The target is a bacterial protein containing a group II intron maturase-specific domain, and the sequence used here may be just one domain of it. The site is a largely helical surface on which arginines lie among aromatic and other nonpolar side chains.

Target sequence: MYWSHEAFQDFRHRLRELTGRSWGVSMAYRIRKLNEYIRGWIQYFGLSEYYRPLPELDAWLRQRLRMCFWKQWRYVRTKVRELLKLGTAKKTAILTALSRKGPWHLSRTLATQTGMTNQWLAESLGLVSIRALWIALHYPT

Starting design, a 72-residue minibinder: NKIKKKLEKILEILKEDDEDKREAALDFLMEILFEFDDDDDIDILEMFEMKSDKFENFEDVIVELEKLIEKL

The two are predicted to dock like this:
Amino acid sequence: MYWSHEAFQDFRHRLRELTGRSWGVSMAYRIRKLNEYIRGWIQYFGLSEYYRPLPELDAWLRQRLRMCFWKQWRYVRTKVRELLKLGTAKKTAILTALSRKGPWHLSRTLATQTGMTNQWLAESLGLVSIRALWIALHYPT
Amino acid sequence: NKIKKKLEKILEILKEDDEDKREAALDFLMEILFEFDDDDDIDILEMFEMKSDKFENFEDVIVELEKLIEKL
């Protein structure tokens, strides 16, 4: 059984809305709303045997969230402070916060060279994994 | 279509042999993809944004952006 194309399109669109910077909420509130929506969607549509787009969707969602944090940290000193808290090496934190490169290069740098890791998003901020919820539904312990 | 015209301008710049301009064009592209709120083409643009994480070089971007513009 597969979810419909429309159901998946609606899911992706809603995730994009919940990660839009014009939505003036705290990151904690945003992540709570994301988790509520994702859990509900998987509970309703997640019996689908087709899972291949879910890792891609997880990666995209995490990238949008990293960019939300980066935009919320308005000042260079704030960016450096937050990266240092995450365990980013001082040189990397300073260079990343001072970078004049835009979102294309920055999003890749944040994911790979700073403490804004998948582990930080999941364990410290509580972001659910769409694929992990799908696995849990199909392979309950 | 405002987004189509912006994307066409970005495509022109990406085809130039100027790395600084090409990088600025990529940054502008990502700002458009992150912030657009045009309802008419939202699914096509969202699909492109999701795929863009996998693009590894300027040539990949050019090929896929040409495909996107053709659909708009």

All structures and binding outcomes described here are computed rather than measured. At the outset, binder helix 2 lies against target R21, M67, P103 and W104, while helix 3 runs past target R12, H13, R16 and W60. Each variant is made from, and compared with, the best design so far, called the baseline.

D27A/V61G is expected to weaken binding. In the baseline, binder D27 in helix 2 hydrogen-bonds to the backbone of target G102 and rests against P103, while V61 in helix 4 touches target W104. The variant cannot be placed reliably on the target. Alanine has no polar side chain and glycine tends to destabilize helices, so either replacement could be responsible.

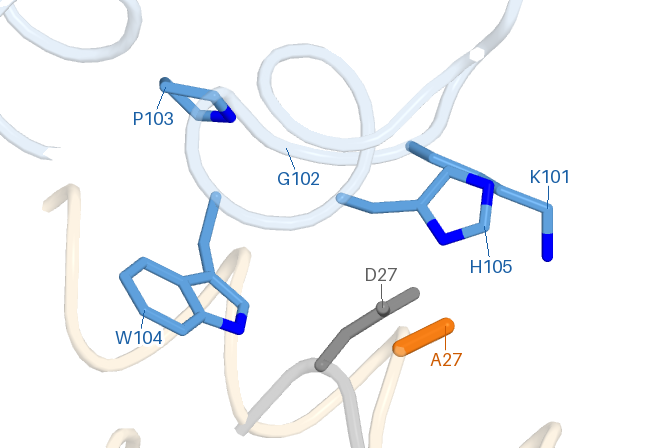
D27A beside target G102, P103 and W104, with the old side chain gray, the new one orange and target residues blue. In every panel, a dashed line is a polar contact in that particular model; a bond that most other predictions lack is treated as absent in the text.

For E49Y, the computed result is weaker binding. Binder E49 in helix 3 forms salt bridges with target R16 and R64 and lies against W60. Tyrosine might suit a neighbouring tryptophan, but it carries no charge to pair with the arginines. That loss is a plausible cause, although no dependable bound structure emerges.

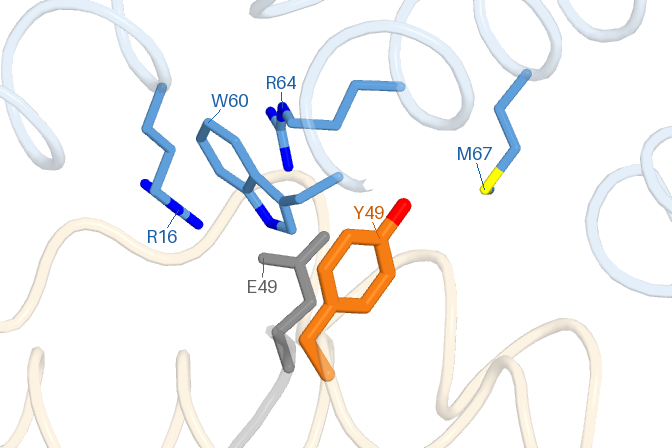
E49Y with target R16, W60, R64 and M67.

The M30V/E31G/F34Y variant is predicted to bind less tightly than the baseline. All three positions lie in helix 2: M30 covers target P103 and W104, E31 pairs with target R21, and F34 fits against target R21, R64 and M67. Valine shortens the reach, glycine removes a charge and tyrosine adds a hydroxyl. With the variant's placement uncertain, these effects cannot be separated.

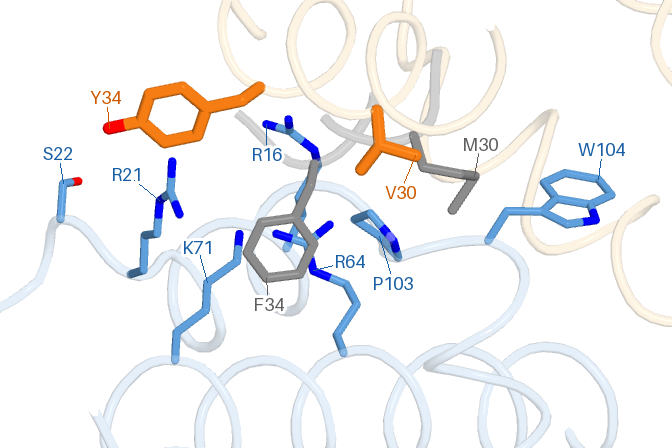
F34Y and M30V, overlaid on the earlier design's pose, near target R21, R64, P103 and W104.

E49M is expected to weaken binding, so the starting design remains the baseline. Methionine is flexible and could lie against target W60, but it cannot keep the salt bridges to R16 and R64, and no convincing complex is obtained. Since an aromatic ring and a slender chain both fare worse, the missing carboxylate is the likely common cause.

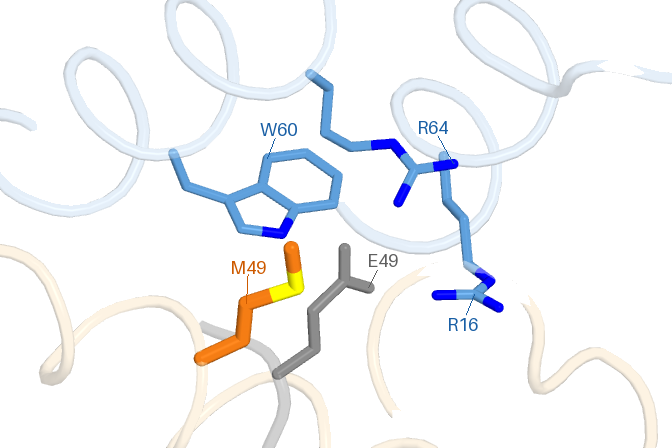
E49M with target R16, W60 and R64.

Computation gives tighter binding for D53V, which becomes the baseline. Binder D53 in helix 3 engages the target only through a backbone hydrogen bond to R108. Valine keeps that bond and adds packing against target A59, W60 and Q63. A small nonpolar side chain apparently suits this patch better than a carboxylate, even though binder V61 loses its contact with target W104.

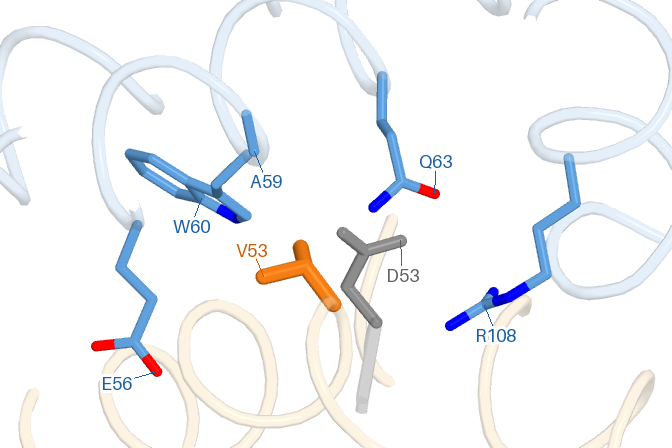
D53V with target A59, W60, Q63 and R108.

The E35D/F36M variant is modelled as binding more tightly than the baseline, and both replacements are retained. At the end of helix 2, aspartate preserves the salt bridge to target R21 while giving up glutamate's packing there. In the following loop, methionine keeps the backbone hydrogen bond to target R16 and also lies against that residue, which F36 does not do in the baseline. A flexible chain may fit the arginine better, but neither replacement is tested alone.

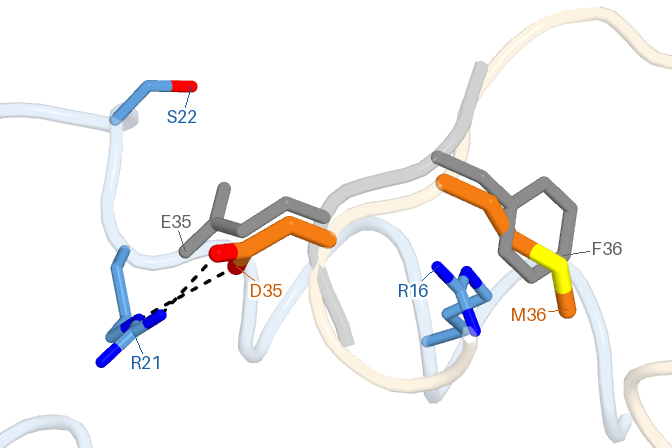
E35D/F36M with target R16, R21 and S22.

E46D/S52A is expected to weaken binding greatly. Binder E46 in helix 3 lies across target R12, H13 and R16, pairing with both arginines and hydrogen-bonding to the histidine. Aspartate, one methylene shorter, reaches only R16, which suggests that charge needs sufficient length here. Further along the helix, A52 loses the backbone hydrogen bond to target R108 and merely grazes W104. Either loss may matter, and new packing of binder I42 against target R16 does not compensate.

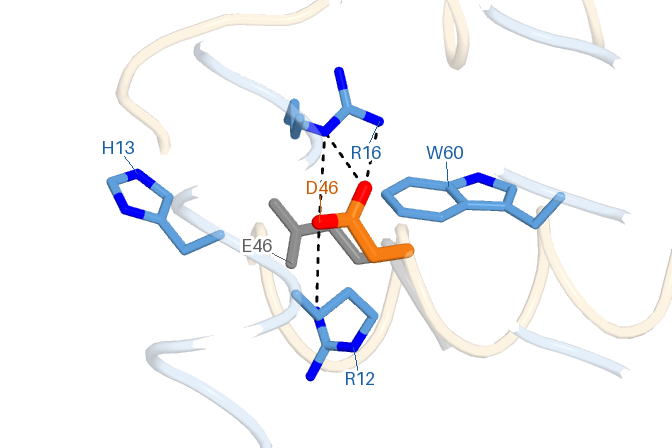
E46D with target R12, H13, R16 and W60.

For D43F/M47E, both in helix 3, the computed binding is tighter, and the pair joins the baseline. Binder D43 hydrogen-bonds to target Q9 and forms a salt bridge with R12, whereas phenylalanine rests against Q9 and H13. E47 touches target R12, as methionine did. Elsewhere, binder M50 gains target F8, and binder E46 lets go of R12. Aromatic packing may outweigh the lost polar bonds, with E47 keeping a negative charge near R12, but their separate contributions are unknown.

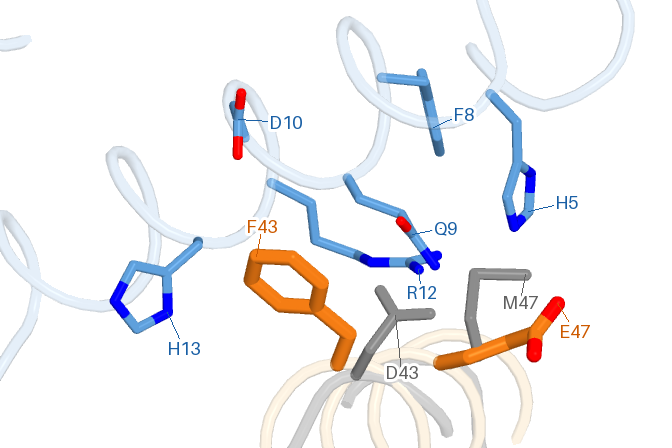
D43F/M47E with target F8, Q9, R12 and H13.

The K5E/I42F/S52A variant is predicted to bind far less tightly than the baseline. Binder K5 in helix 1 has no persistent target contact, I42 in helix 3 touches target H13, and the S52 backbone bonds to target R108. Another ring beside F43 might crowd the histidine, or S52A might again disturb the R108 bond. The variant yields no trustworthy structure to settle the question.

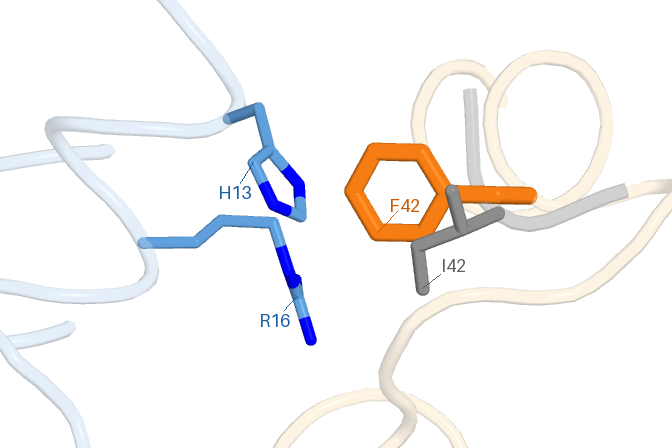
I42F with target H13 and R16.

L26M/D41N is expected to leave binding about as it is, and the baseline stands. In helix 2, methionine lies against target W104 just as leucine does, while loop position 41 makes no lasting contact in either form. The backbone bond from binder S52 to target R108 disappears without evident cost, so its loss alone is a doubtful explanation for the variants containing S52A.

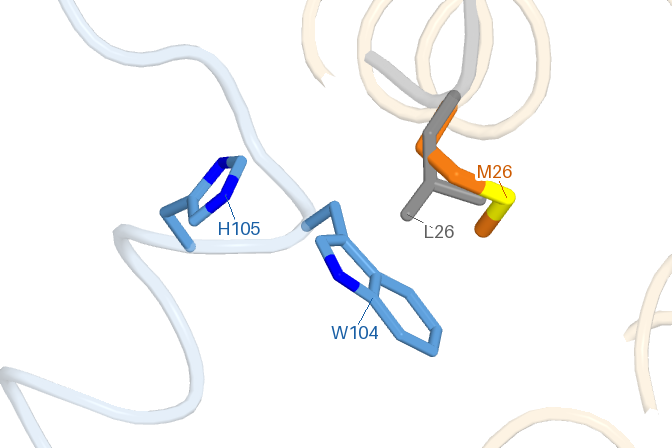
L26M with target W104 and H105.

The calculation for M36K/E49K gives much weaker binding. Binder M36 in the loop rests on target R16, and E49 bridges target R16 and R64 while hydrogen-bonding to W60. The lysines would bring positive charge to these arginines while removing their acidic partner. Repulsion is a reasonable inference, consistent with the earlier replacements of E49, though the bound arrangement is unresolved.

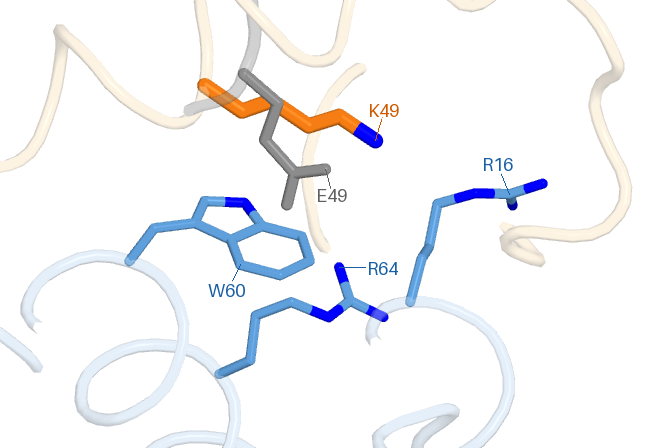
E49K with target R16, W60 and R64.

The modelled complex with F34H/M50D is far weaker than that with the baseline. Binder F34 lies against target R21, R64 and M67, and M50 in helix 3 sits among target F8, R12, E56, L57 and W60. Both replacements put polar groups where nonpolar ones were packed, and burying aspartate is generally costly. No reliable placement is found, and the penalty cannot be assigned to one position.

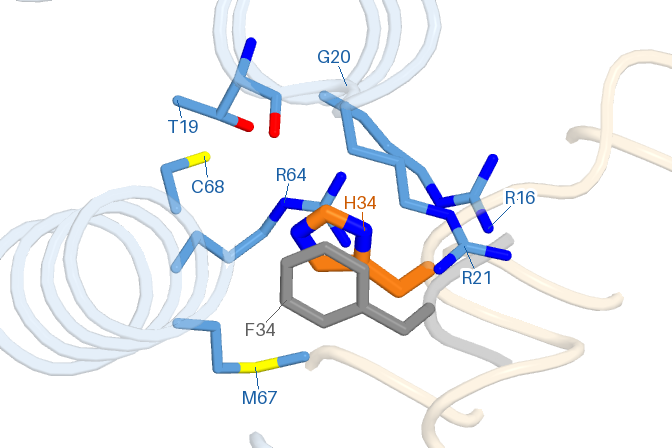
F34H with target R16, R21, R64 and M67.

L26M alone is expected to leave binding essentially unchanged, and it is not adopted at this step. Both side chains contact target W104, suggesting that its ring accepts either of these similarly sized nonpolar partners.

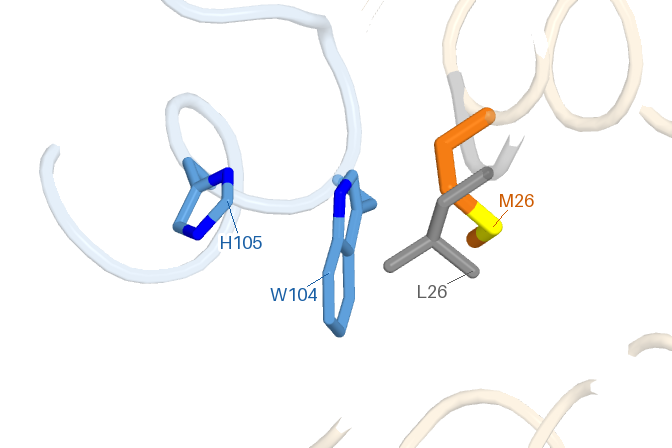
The single replacement L26M beside target W104 and H105.

For D27N/S52A, weaker binding is computed. Binder D27 hydrogen-bonds to the target backbone at G102 and W104. Asparagine lies against G102 and P103 but makes neither bond, perhaps because a carboxylate is the better acceptor for backbone amides. Meanwhile, A52 only brushes target W104 and R108, without the backbone bond, and binder E47 loses contact with target R12. Either replacement may therefore contribute.

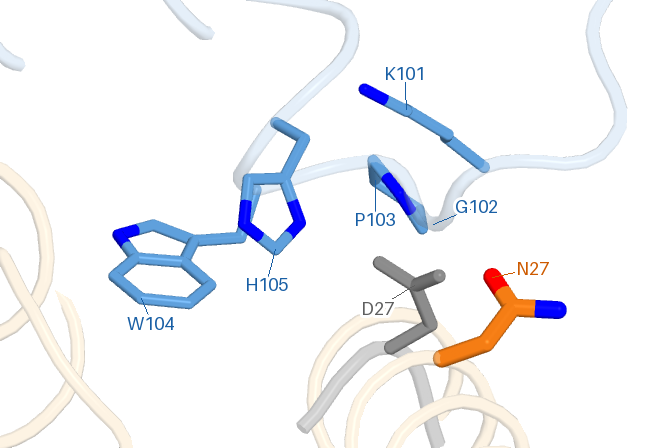
D27N with target G102, P103 and W104.

The M30L/M36W/E46I variant is predicted to bind much less tightly than the baseline. Leucine introduces a branch where M30 meets target P103 and W104, tryptophan adds bulk where M36 meets target R16, and isoleucine cannot reproduce the hydrogen bond from E46 to target H13. Each is a possible cause, but the variant has no well-defined bound position from which to judge.

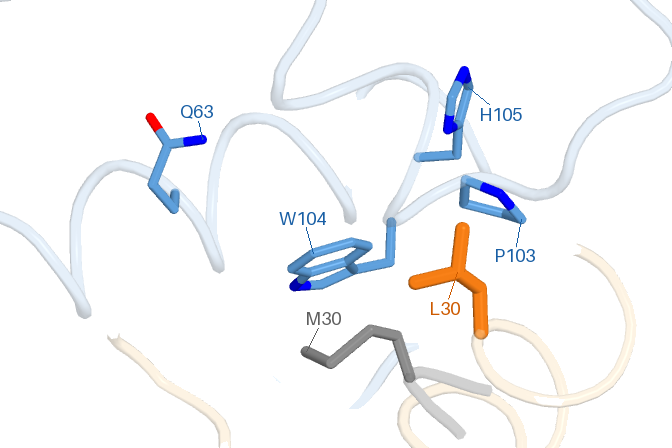
M30L with target Q63, P103, W104 and H105.

K6I/L26M/F34L is expected to improve binding, and all three replacements are kept. Position 6 in helix 1 has no stable target contact before or after, and M26 maintains the contact with target W104. At position 34, leucine retains packing with target R21 and M67 and the backbone bond to R64. It gives up packing with R64 and the backbone bond to R16, but now touches P103, as does binder D27. Since L26M alone is neutral, a better fit of L34 is plausible, although an effect of K6I or of the combination cannot be excluded.

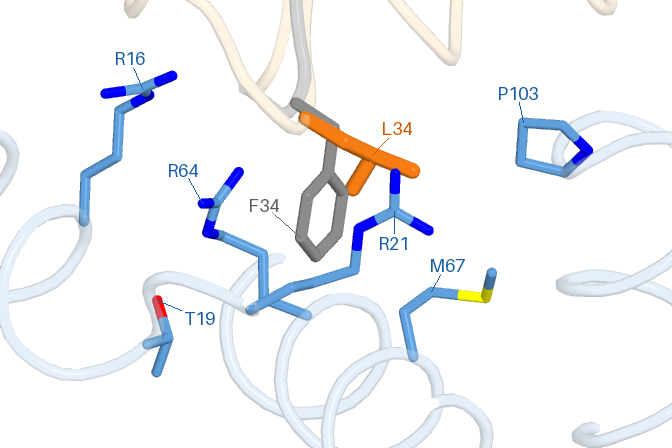
F34L with target R16, R21, R64, M67 and P103.

The best design overall carries K6I/L26M/F34L/E35D/F36M/D43F/M47E/D53V. Its interface is modelled with confidence, and its predicted binding is far better than that of the starting design.

Final sequence: NKIKKILEKILEILKEDDEDKREAAMDFLMEILLDMDDDDDIFILEEFEMKSVKFENFEDVIVELEKLIEKL

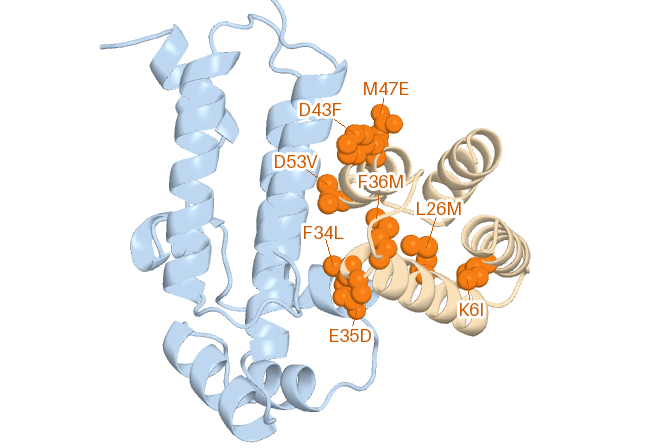
The final complex, with the target pale blue, the binder pale orange and side chains that differ from the start shown as orange spheres.

Against this target, the predictions favor well-placed acidic groups surrounded by nonpolar packing. The clearest case for an acid is binder E49, which pairs with target R16 and R64. They also favor keeping D27 against the target backbone at G102 and W104, and the full length of E46 against target H13 and R16, although that evidence comes from combined replacements. Binder E31 and D35 supply acidic partners for target R21.

Among nonpolar positions, the best-supported preference is valine at 53, against target A59 and W60. The favored design also places M50 among target F8, L57 and W60, M30 on P103 and W104, L34 by M67 and P103, M36 along R16, and I42 and F43 at H13. Position 26 accepts leucine or methionine. The predictions argue against removing or reversing the charge at 49 and, less directly, against polar residues at 34 and 50, glycine in the helices, and shortening or neutralizing E46. Alanine at 52 also merits caution, since it appears only in variants predicted to bind more weakly, though never alone.